Designing a nanobody against the putative regulatory protein ATW55_06850

The surface in question is a patch of strands and loops, edged by a helix, on ATW55_06850, a putative regulatory protein from Bacillota. Every structure and outcome here comes from computation, with no experiment to confirm it.

The target, possibly one domain of the protein: MNDRLIDLGYGSYVASSRILAIVNPESAPIKRLIQDAREQMKLIDATFGKKTRAVIMADSGHVILAAIEPEAVTARATQDPDKDVHKAQEAGN

The starting nanobody: QVQLQESGGGLVQAGGSLRLSCAASGSTAGIEQMDWDRQAPGKQRELVATIYGEVFRSYADSVKGRFTISRDNAKNTVYLQMNSLKPEDTAVYYCNAIEYGGGGRAYEYWGQGTQVTVSS

Numbering runs sequentially along each chain, without an antibody scheme. Swaps are always in the binder, and each trial is compared with the parent, the best design so far. The first parent has no reliable modelled pose.

Q: What do F56E and S58T do in CDR2?

A: They are predicted to be deleterious and are dropped. Neither design settles convincingly on the target, so contacts cannot explain the difference.

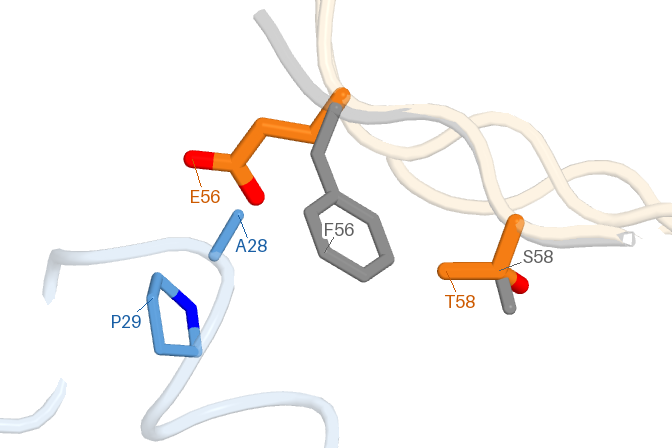
F56E and S58T near target A28 and P29, with old side chains gray, new ones orange and target residues blue. The close-ups each come from a single predicted structure, whose polar contacts are dashed; the description keeps to bonds found in a majority of the models.

Q: What about Q33R in CDR1 with G53F in CDR2?

A: Computed binding goes up sharply, and this becomes the parent. A defined pose appears, with F53 against target S60 and H62, while R33 makes no lasting contact. A ring offers packing surface that glycine lacks, so F53 is the likelier cause, though neither swap is tested alone.

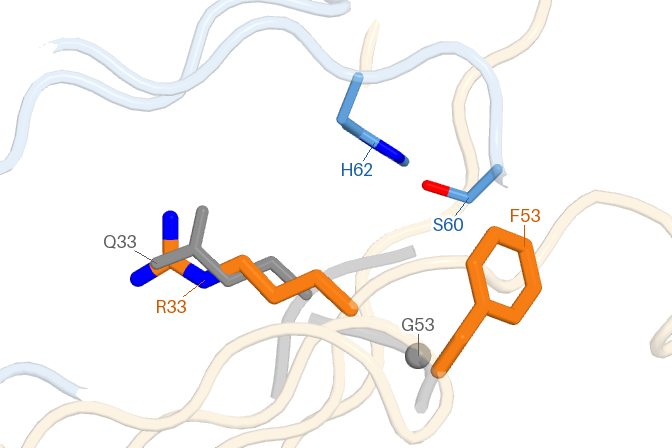
G53F and Q33R, with target S60 and H62.

Q: How does the design take S58H with Y100E in CDR3?

A: The pair is predicted to be neutral, and the parent stays. Like serine, H58 hydrogen bonds to target S12; it also reaches target F48 and the backbone of target G11, to no net benefit. E100 lies against target M41 as tyrosine does, suggesting that this contact needs no ring.

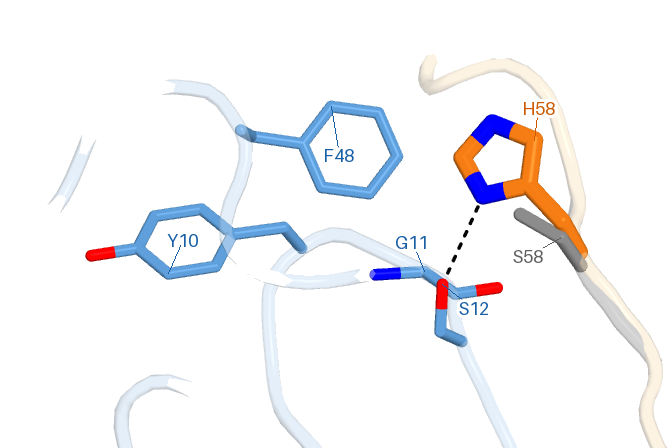
S58H, with target Y10, G11, S12 and F48.

Q: What follows from F53Y and F56D?

A: A large predicted loss, with no dependable pose. The parent's F56 nestles among target S12, I44, A46 and I64, a mostly hydrophobic patch where a charged aspartate would probably be costly. The hydroxyl added at 53, beside target S60 and H62, cannot be judged separately.

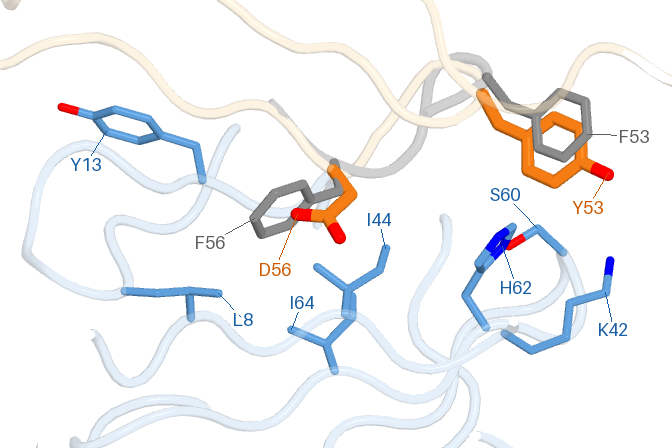
F56D and F53Y, with target residues including I44, S60, H62 and I64.

Q: How do E32L and F56I fare?

A: Computed binding goes down steeply, and the pose becomes uncertain. The parent's E32, in CDR1, forms a salt bridge with target K42 and a hydrogen bond with target H62, which leucine's side chain cannot do. Isoleucine keeps 56 hydrophobic but may fill the patch less well than a flat ring.

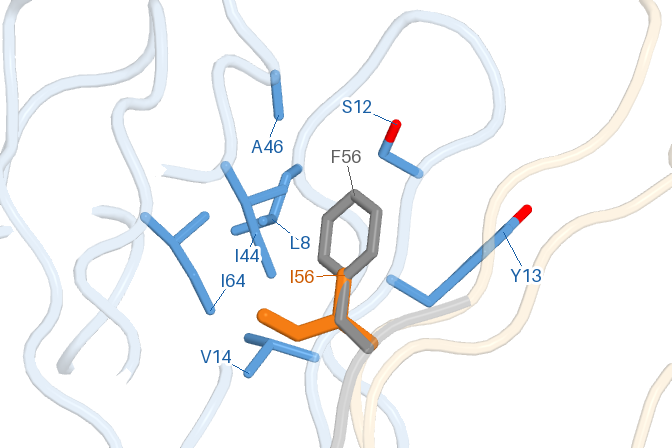
F56I, with target residues including I44, A46 and I64.

Q: What happens with E54Y in CDR2 and R105I in CDR3?

A: They are predicted to be strongly deleterious, leaving no trustworthy pose. In the parent, E54 only grazes target A15 and R18, and R105 only brushes target M41. Such light contacts do not explain so large a drop.

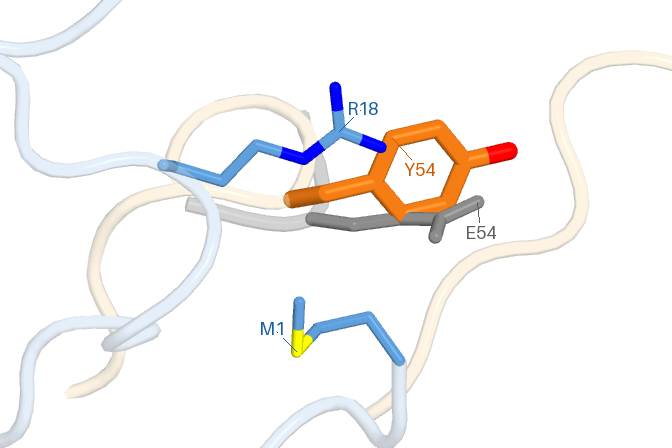
E54Y, with target M1 and R18.

Q: And R57I with R105V?

A: The predicted loss is large. I57 keeps the backbone hydrogen bond to target Y13 but touches target M1 instead of L5, while V105 loses touch with target M41. The binder's E32 and framework K64 also stop packing against target H62 and G11, respectively. Arginine's long side chain may suit 57 better than a short, branched one.

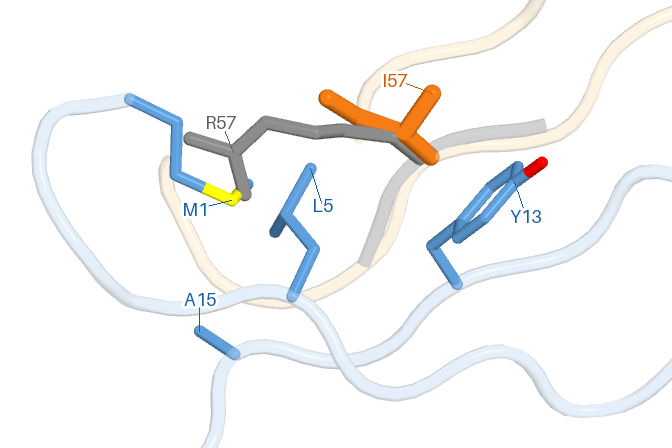
R57I, with target M1, L5, Y13 and A15.

Q: Where do E32L and E54P lead?

A: To a large predicted loss and no settled pose. Leucine again removes the links to target K42 and H62, while proline may strain CDR2 near target A15 and R18. Both variants with E32L fare badly, which suggests that the acid matters, although each has a second swap.

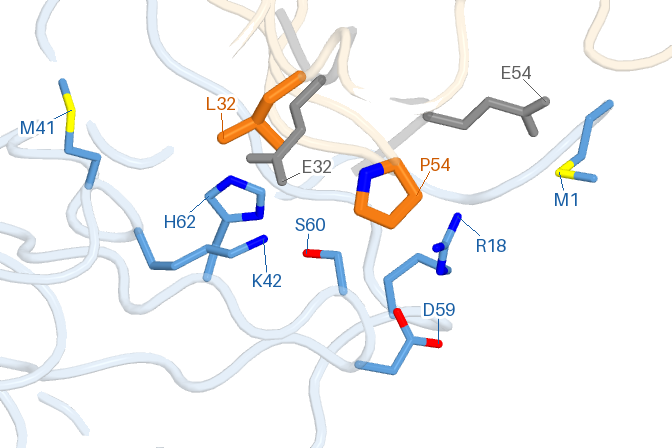
E32L and E54P, with target residues including R18, K42 and H62.

Q: What is the effect of E54R with Y59I, both in CDR2?

A: Computed binding goes down a long way. R54 puts a positive charge near target R18, which likely repels it. I59 keeps the backbone hydrogen bond to target G11 but loses tyrosine's packing against target Y13. Elsewhere, the binder's F53 leaves target S60 and H62, and E32 stops resting against that histidine.

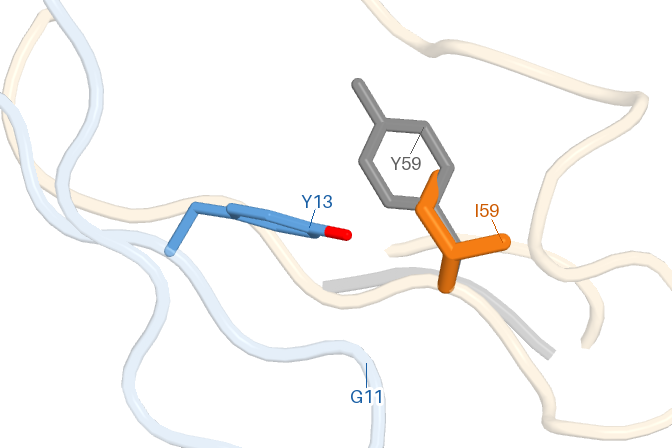
Y59I, with target G11 and Y13.

Q: What comes of Y52Q in CDR2 and Y100L?

A: The pair is predicted to be highly deleterious. Y52 spans target I44 and H62, whereas Q52 reaches only I44, and the binder's E32 also loses its packing against H62. L100 still meets target M41, so the missing ring at 52 is the likelier cause. New contacts, a salt bridge from binder E54 to target R18 and packing of binder V55 against target A58, do not compensate.

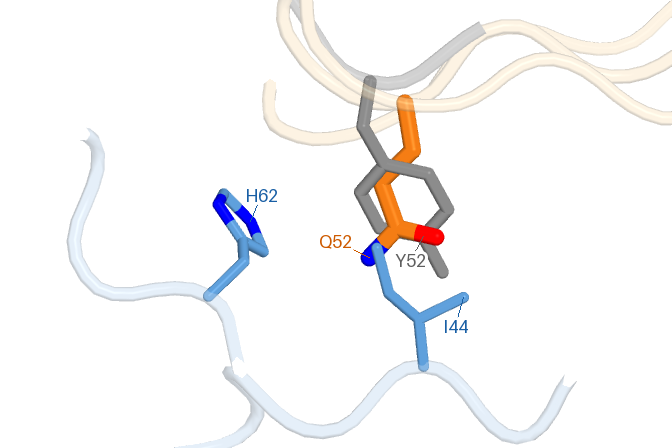
Y52Q, with target I44 and H62.

Q: What do G101P and R105Q do in CDR3?

A: Computed binding is essentially unchanged, and the parent stays. Neither glycine nor proline at 101 engages the target steadily, and Q105 skims target M41 as arginine does. The binder's E32 loses its packing against target H62 here too, so that contact alone probably does not explain the earlier drops.

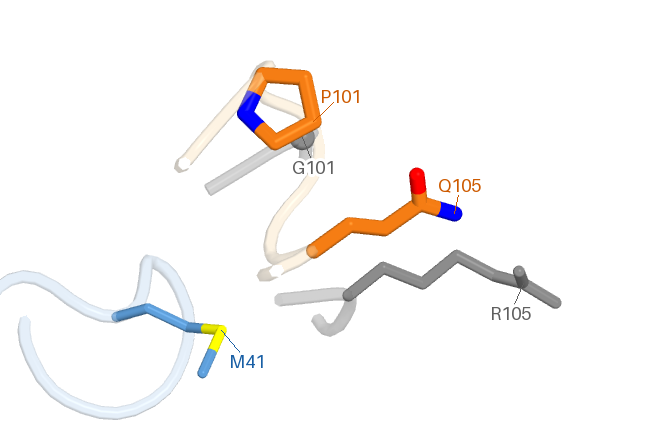
R105Q and G101P, with target M41.

Q: How about Y52F with Y59L?

A: A plain predicted loss. F52 preserves the contacts with target I44 and H62, although binder E32 again stops packing against H62. L59, like isoleucine, holds the backbone bond to target G11 but gives up target Y13. That points to 59, without ruling out a role for the hydroxyl at 52.

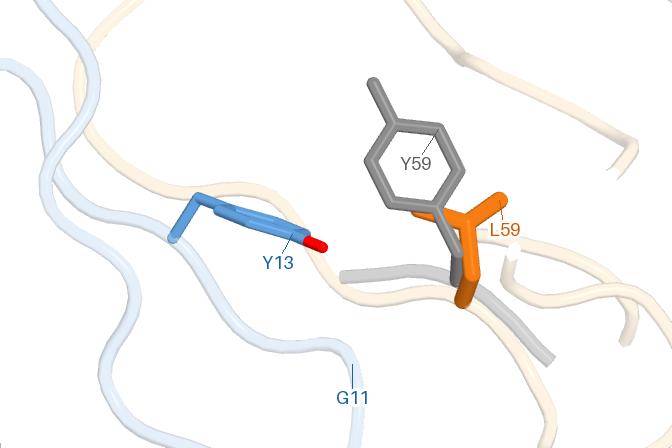
Y59L, with target G11 and Y13.

Q: What results from F56I and Y59W?

A: Computed binding goes down heavily, and no credible pose remains. F56I again takes the ring from the patch around target I44, A46 and I64. Tryptophan may be too bulky beside target G11 and Y13, but F56I could account for the loss by itself.

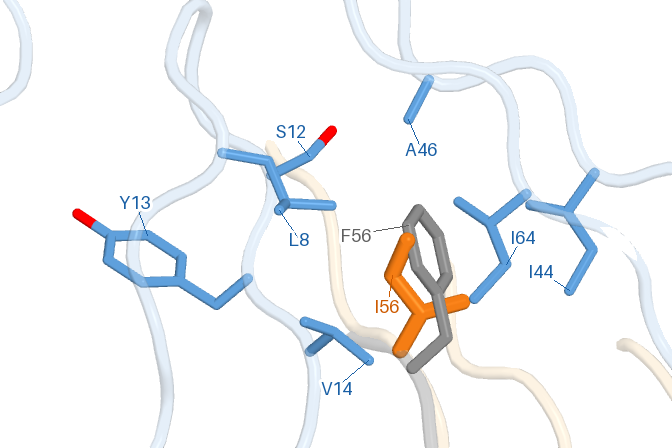
F56I, with target residues including S12, I44, A46 and I64.

Q: And Y59H with G101P?

A: This is predicted to be beneficial and becomes the parent. H59 keeps the backbone bond to target G11 and the packing against target Y13, and adds a side-chain hydrogen bond to the G11 backbone. The binder's R57 now also leans against Y13. P101 makes no lasting contact and appeared earlier in a neutral pair, so the compact, polar ring of histidine is the likelier source of the gain.

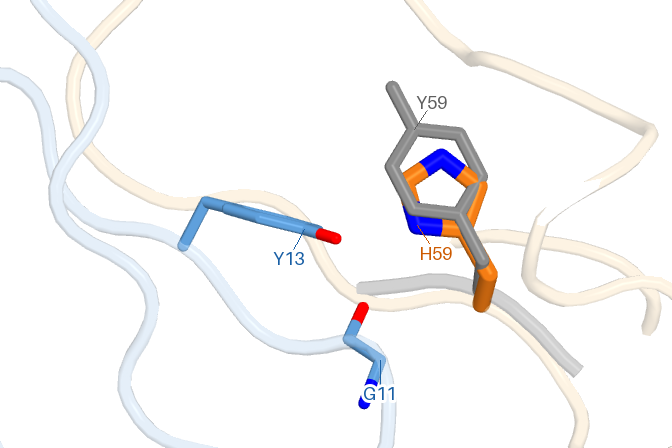
Y59H, with target G11 and Y13.

Q: What do V55A and S58P do in CDR2?

A: They bring a large predicted loss, and the pose is no longer reliable. The parent's V55 bonds backbone to backbone with target A15 and rests against target R18, while S58 hydrogen bonds to target S12. Alanine offers less packing surface, and proline removes the hydroxyl and may distort this strand-like stretch.

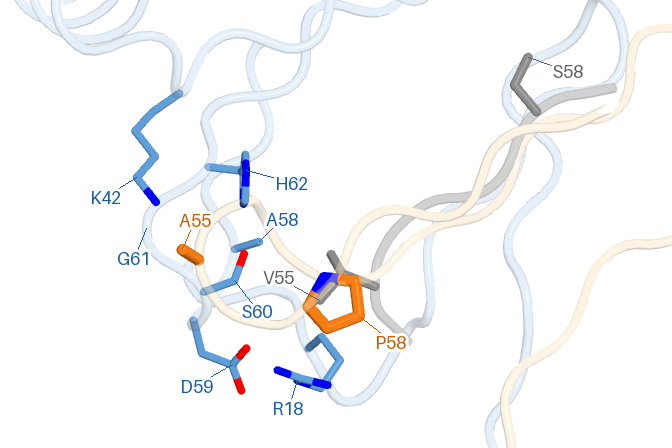
V55A and S58P, with target residues including R18, A58 and H62.

Q: How does the design respond to F53K and F56Y?

A: Computed binding goes down sharply, with no clear pose. Lysine replaces the ring against target S60 and H62 with a flexible, charged chain. Tyrosine brings a hydroxyl to the largely nonpolar patch where F56 meets target L8, S12, I44, A46 and I64. Either could be responsible.

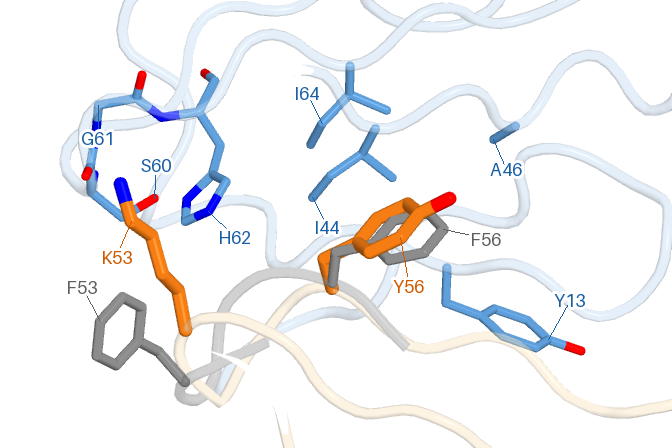
F56Y and F53K, with target residues including I44, S60, H62 and I64.

Q: What about Y52T with R57A?

A: They are predicted to be strongly deleterious, and the pose is in doubt. The parent's Y52 covers target I44 and H62, and R57 lies along target L5 and Y13. Both replacements are probably too short to keep that packing.

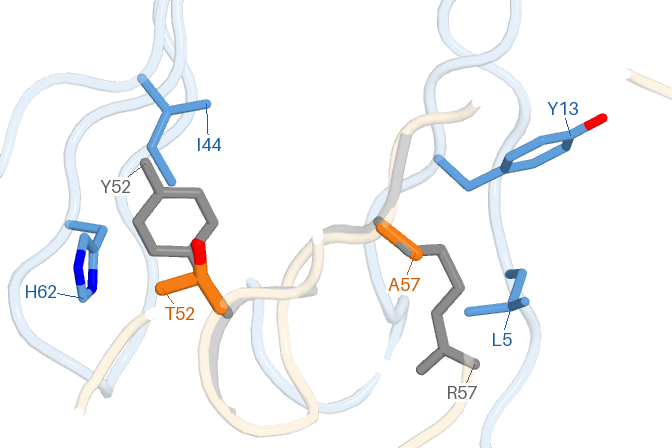
R57A and Y52T, with target L5, Y13, I44 and H62.

The best design overall carries Q33R, G53F, Y59H and G101P. It has a confidently modelled interface and a large predicted gain over the start.

Its sequence: QVQLQESGGGLVQAGGSLRLSCAASGSTAGIERMDWDRQAPGKQRELVATIYFEVFRSHADSVKGRFTISRDNAKNTVYLQMNSLKPEDTAVYYCNAIEYPGGGRAYEYWGQGTQVTVSS

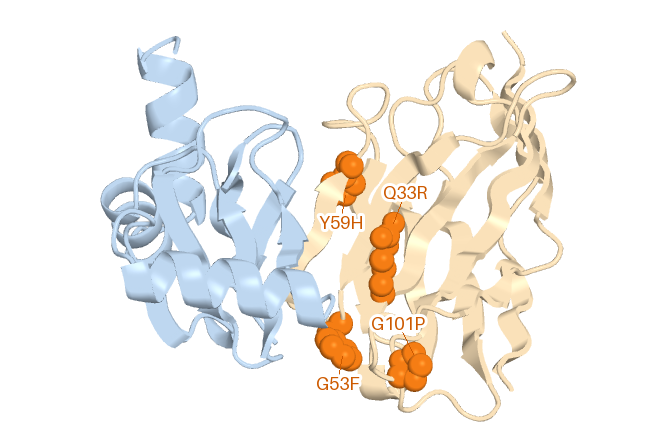
The final complex, with the target pale blue, the binder pale orange and side chains that differ from the start as orange spheres.

What does this target want? The predictions favor an interface carried by CDR2, with the backbone of binder V55, R57 and H59 bonding to target A15, Y13 and G11. They favor phenylalanine at 56 in the hydrophobic patch, aromatic rings at 52 and 53 around target H62, a long arginine at 57, a small hydrogen-bonding residue such as serine at 58 and histidine at 59. From CDR1, they favor an acid at 32 facing target K42. CDR3 contributes little contact beyond target M41.

The predictions weigh against replacing F56, shortening 52 or 57, and placing a positive charge at 54, an aliphatic side chain at 59 or proline at 54 or 58. Because every swap comes paired with another, each of these preferences remains an inference.